Q: The target is Protein yippee-like from Trypanosoma congolense: MVQRFRVLMGGSEGYSCRRCGAHLCDVGDVISREFRGKHGKAYLVNRCFNFYFGPPEEKELRTGKHIVRDTFCSNCDAYFGWTYDFAYEDKQRYKISRFVMERKLLQLVSVPPPSPTGGEVAT

The starting antibody Fv is: VH: EVQLVESGGGLVQPGGSLRLSCAASGFTFRLYYMHWVRQAPGKGLEWVASILPVVGLTYYADSVKGRFTISADTSKNTAYLQMNSLRAEDTAVYYCARDYGSPFDYWGQGTLVTVSS VL: DIQMTQSPSSLSASVGDRVTITCRASQRVYGNNLVAWYQQKPGKAPKLLIYSASRLQSGVPSRFSGSRSGTDFTLTISSLQPEDFATYYCQQYDYGGPWTFGQGTKVEIK

Every structure and binding effect discussed here is a computational prediction rather than a measurement.

Q: With each chain numbered sequentially, what does light Y30I in CDR-L1 do?

A: The mutant scores about level with the starting design, which remains the reference. Light Tyr30 lies against target Phe51 and Phe99, whereas isoleucine finds no lasting partner. Light Leu34 picks up target Phe53, perhaps offsetting this and smaller losses elsewhere.

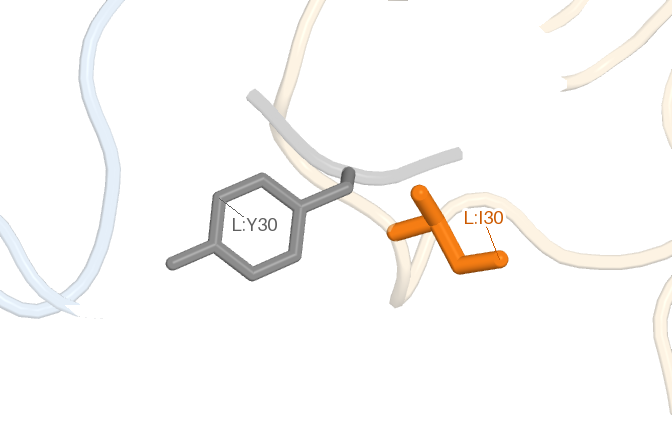
Light Y30I, with the old binder overlaid on the new pose, has no target residue near enough to draw; close-ups show old side chains gray, new ones orange and target residues blue. Dashes in these pictures mark polar contacts in a single prediction; the text counts only contacts that most of the models share.

Q: What about heavy R30E with light Y30V and R55H?

A: The modelled interface deteriorates, so the reference stays. Heavy position 30 loses its salt bridge to target Glu58, which glutamate would tend to repel, and light Val30 leaves the target's phenylalanines. In CDR-L2, light His55 keeps target Tyr52 but lacks arginine's backbone hydrogen bond to target Ser74 and salt bridge to target Asp77. Any of these losses could contribute.

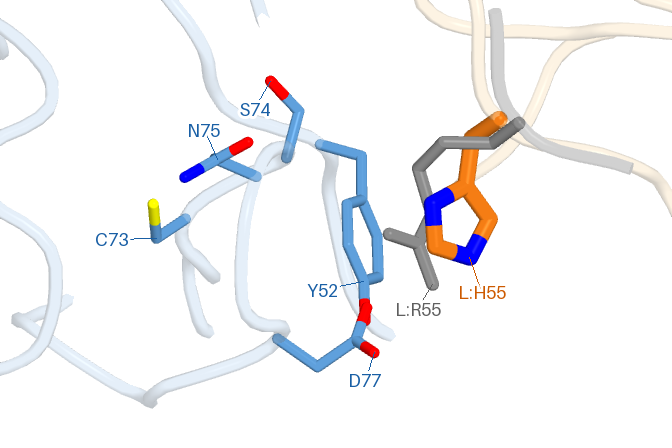
Light R55H is shown with target Tyr52, Ser74 and Asp77.

Q: And heavy P53T in CDR-H2?

A: Predicted binding is essentially unchanged, and the change is dropped. Neither proline nor threonine has a steady hold on the target, and a little lost packing in CDR-H1 has no evident cost.

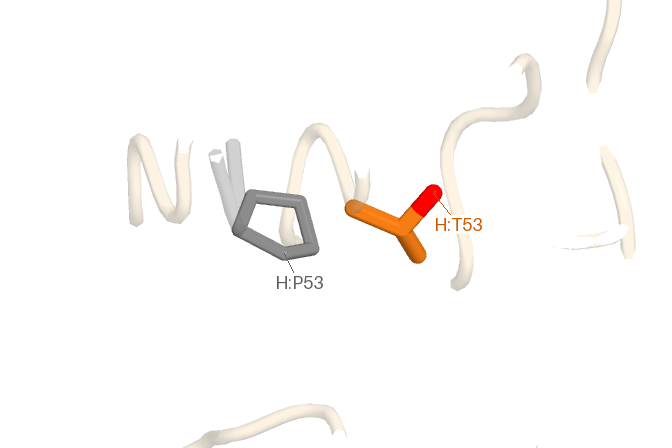
Heavy P53T appears with no target residue in drawing range.

Q: How do heavy D99E and G101R in CDR-H3 fare?

A: Together they are predicted to stabilize the complex, and this mutant becomes the reference. Heavy Asp99 only grazes target Arg69, while the longer glutamate forms a salt bridge with it. Heavy Arg101 rests against target Tyr52, where glycine offers little contact. The pose also shifts and CDR-L1 loses hydrogen bonds to the target backbone, so neither change can take sole credit.

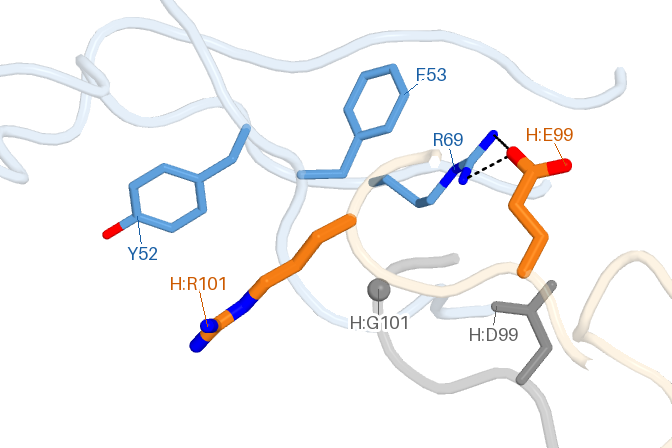
Heavy D99E and G101R are shown with target Tyr52, Phe53 and Arg69.

Q: What happens with heavy F29N in CDR-H1?

A: The mutant scores above the reference and replaces it. Neither side chain steadily touches the target, but the pose moves: heavy Tyr33 gains a hydrogen bond to target Asp85, while heavy Arg101 leaves target Tyr52. Phenylalanine here usually supports the loop from within, so the effect may be indirect.

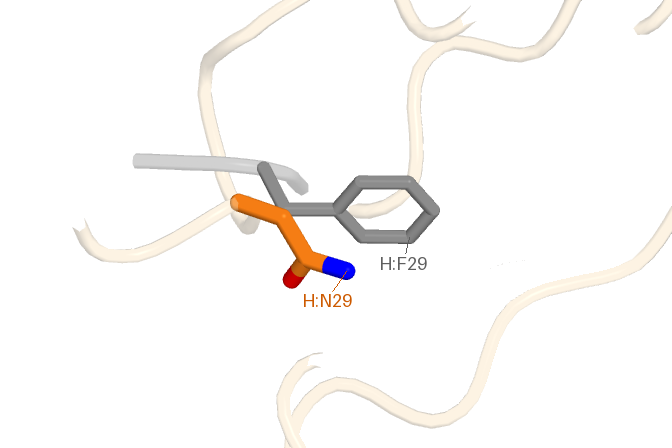
Heavy F29N is shown without target residues, none being close enough.

Q: And heavy L52Y in CDR-H2?

A: The modelled interaction gets weaker, and leucine stays. It only brushes target Ile67, whereas tyrosine contacts and hydrogen-bonds to target Asp85. However, heavy Tyr33 loses its own bond to that aspartate, and heavy Glu99 loses target Arg69. The larger ring seems to displace useful interactions.

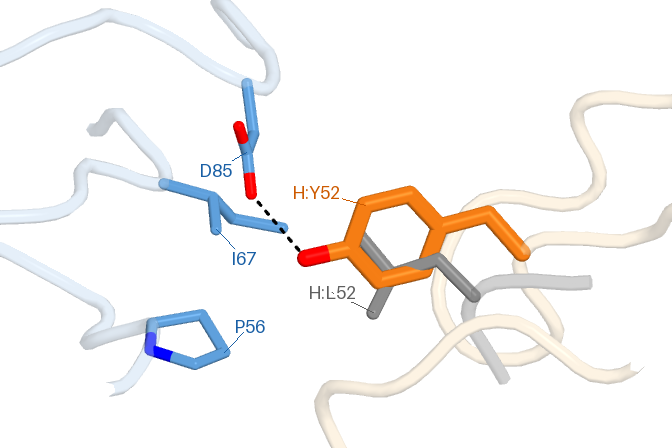
Heavy L52Y is shown with target Pro56, Ile67 and Asp85.

Q: What does light Y30F do?

A: It makes no clear difference to the modelled interface and is not kept. Phenylalanine gives up tyrosine's packing against target Phe51 and Phe99 and just skims target Arg47, while light Leu34 gains target Phe51. As with isoleucine, those tyrosine contacts look dispensable.

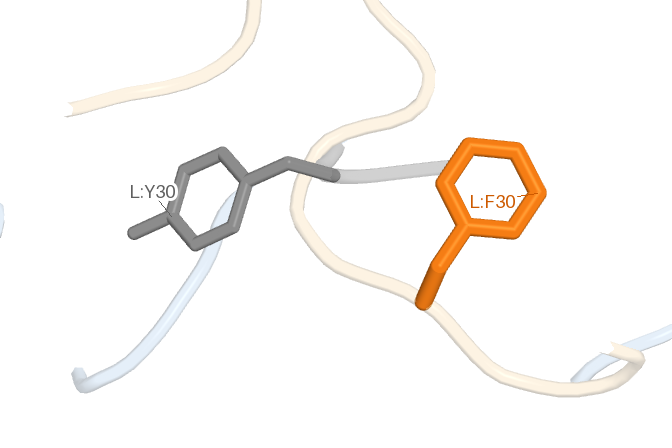
Light Y30F, with the old binder overlaid on the new pose, has no target residue within drawing distance.

Q: What about heavy P103S in CDR-H3?

A: This is computed to be unfavorable, so proline remains. Neither residue holds the target directly. Although CDR-H1 gains some packing, heavy Tyr33 loses target Asp85, light Tyr30 loses target Phe99, and light Arg55 slips off target Tyr52. Proline's rigidity may help keep the binding surface in shape.

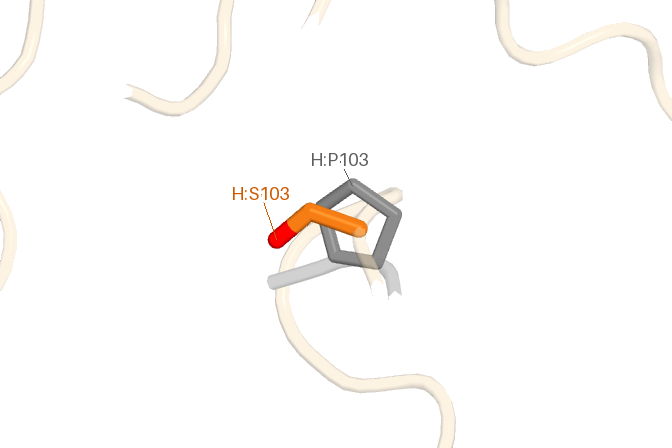
Heavy P103S is pictured with no target residue near enough to include.

Q: And light D94G in CDR-L3?

A: The modelled interface improves, making this the new reference. The position has no stable target contact before or after, but light Asn33, Leu34 and Arg55 gain packing against target Asn50, Phe51 and Ser74, respectively. Removing a charge or freeing the backbone might let neighboring loops settle closer.

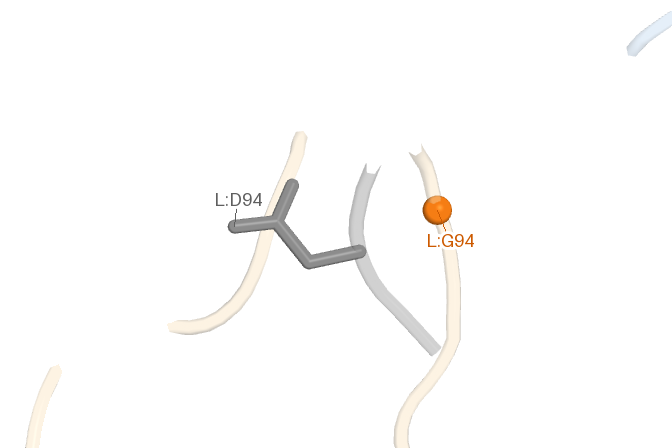
Light D94G appears without any target residue in range.

Q: How does heavy R101G with light R55I fare?

A: The mutant scores far below the reference and is discarded. Heavy Arg101, by now against target Pro55, gives way to a glycine that hardly reaches it. Light Ile55 still touches target Tyr52 and Ser74 but loses the Ser74 backbone hydrogen bond and the salt bridge to target Asp77. A nonpolar side chain can supply neither, though the heavy change may also matter.

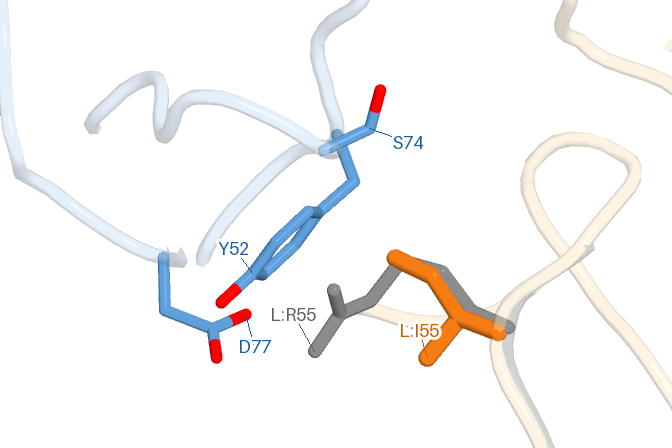
Light R55I is shown with target Tyr52, Ser74 and Asp77.

Q: What about heavy R101G with light Y30I and W99F?

A: The modelled interaction gets stronger, and all three changes enter the reference. The contacts do not explain why. Heavy Gly101 again gives up packing, light Ile30 only grazes target Phe51 and drops tyrosine's contact with target Phe99 and hydrogen bond to the target Ser97 backbone, and light position 99 has no steady partner either way. Since heavy R101G is tolerated here, light R55I is the likelier cause of the previous decline.

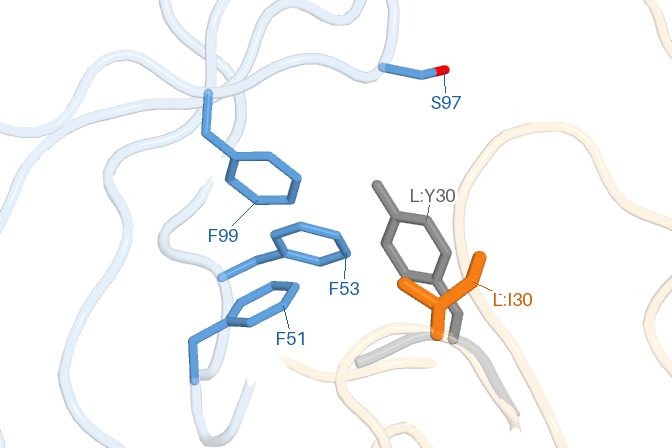
Light Y30I is shown with target Phe51, Phe53, Ser97 and Phe99.

Q: And heavy L31Y with light G31Y and Y51G?

A: They are predicted to destabilize the complex greatly, so none is kept. Heavy Leu31 spans target Pro56, Glu57, Glu58 and Ile67, but tyrosine retains only Glu58. Light Tyr31 loses glycine's backbone hydrogen bond with target Asn50, perhaps for lack of room. Removing the framework ring of light Tyr51 abandons target Tyr52, and light Arg55 also lets go of target Ser74. The individual costs cannot be separated.

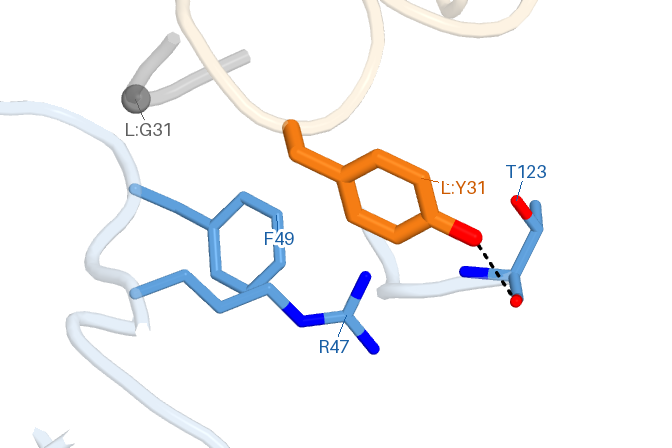
Light G31Y, with the old binder overlaid on the new pose, is shown with target Arg47, Phe49 and Thr123.

Q: What comes of heavy E99W with light R28W and S52M?

A: The modelled interface deteriorates sharply, and the reference stands. Heavy Trp99 trades the salt bridge with target Arg69 for contact with target Phe53. Light Met52 touches target Tyr52 and Ser74 but loses serine's hydrogen bond to the target Phe51 backbone, and light Asn33 loses its bond there too. Light position 28 has no steady contact with either residue. Added hydrophobic bulk seems a poor substitute for these polar links.

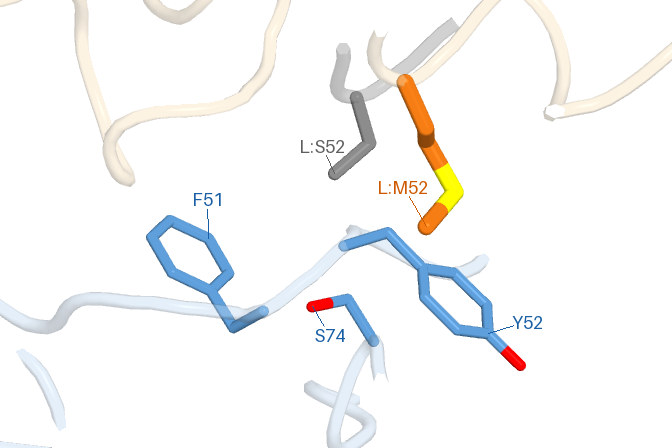
Light S52M is shown with target Phe51, Tyr52 and Ser74.

Q: And light G31T with light Y95M?

A: The pair is computed to be unfavorable and is set aside. Like tyrosine, threonine at light position 31 loses the backbone bond with target Asn50. In CDR-L3, light Met95 keeps target Thr83 and Ser97 and adds target Asp85, but lacks tyrosine's ring contact with target Phe53 and hydrogen bond to Thr83. Either change could be responsible.

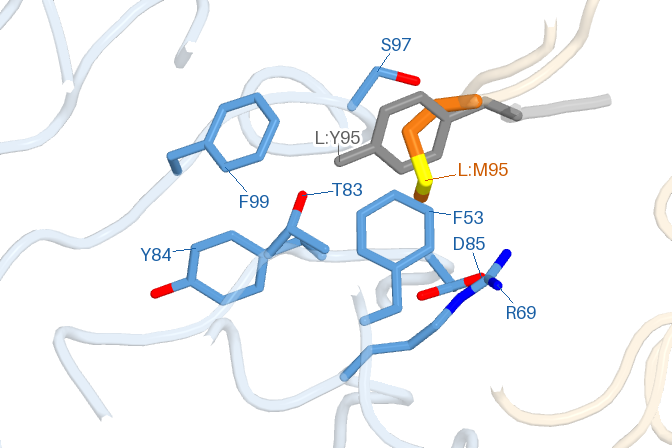
Light Y95M is shown with target Phe53, Thr83, Asp85 and Ser97 among its neighbors.

Q: What does heavy Y100R in CDR-H3 do?

A: The mutant scores on a par with the reference, which keeps tyrosine. Both side chains lie against target Pro55, so arginine's long carbon chain can apparently stand in for the ring.

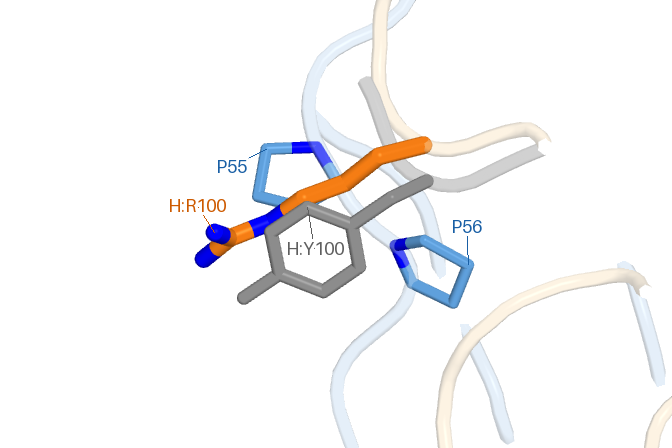
Heavy Y100R is shown with target Pro55 and Pro56.

Q: Which design comes out best overall?

A: It carries heavy F29N and D99E plus light Y30I, D94G and W99F, with heavy position 101 back at glycine. It scores far above the start, with a confidently predicted interface: VH: EVQLVESGGGLVQPGGSLRLSCAASGFTNRLYYMHWVRQAPGKGLEWVASILPVVGLTYYADSVKGRFTISADTSKNTAYLQMNSLRAEDTAVYYCAREYGSPFDYWGQGTLVTVSS VL: DIQMTQSPSSLSASVGDRVTITCRASQRVIGNNLVAWYQQKPGKAPKLLIYSASRLQSGVPSRFSGSRSGTDFTLTISSLQPEDFATYYCQQYGYGGPFTFGQGTKVEIK

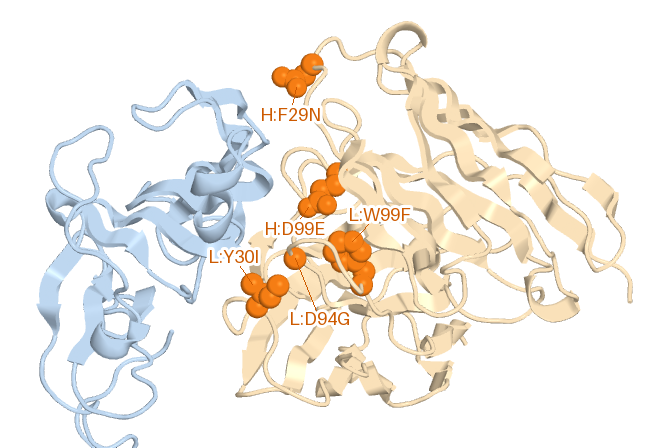
The final complex shows the target pale blue, the binder pale orange and side chains differing from the start as orange spheres.

Q: What does this target want from a binder?

A: The predictions favor polar anchors surrounded by fitted packing, although many positions are varied only in combination. The charged anchors are heavy Glu99, long enough to reach target Arg69, and light Arg55, which pairs with target Asp77 and bonds to the Ser74 backbone. Light Gly31, Asn33 and Ser52, all compact, hydrogen-bond to the target backbone at Asn50 and Phe51.

Tyrosines suit light position 51 against target Tyr52, light 95 against target Phe53 and Thr83, and heavy 33 against target Asp85. Aliphatic side chains cover the rest: heavy Leu31, Leu52 and Val55 around target Ile67, and light Leu34 against target Phe51 and Phe53. Light position 30 and heavy 100 tolerate alternatives, while heavy Asn29, heavy Pro103 and light Gly94 appear to help indirectly.

The predictions argue against trading salt bridges or backbone hydrogen bonds for hydrophobic contact, enlarging light Gly31, or putting tyrosine at heavy position 52.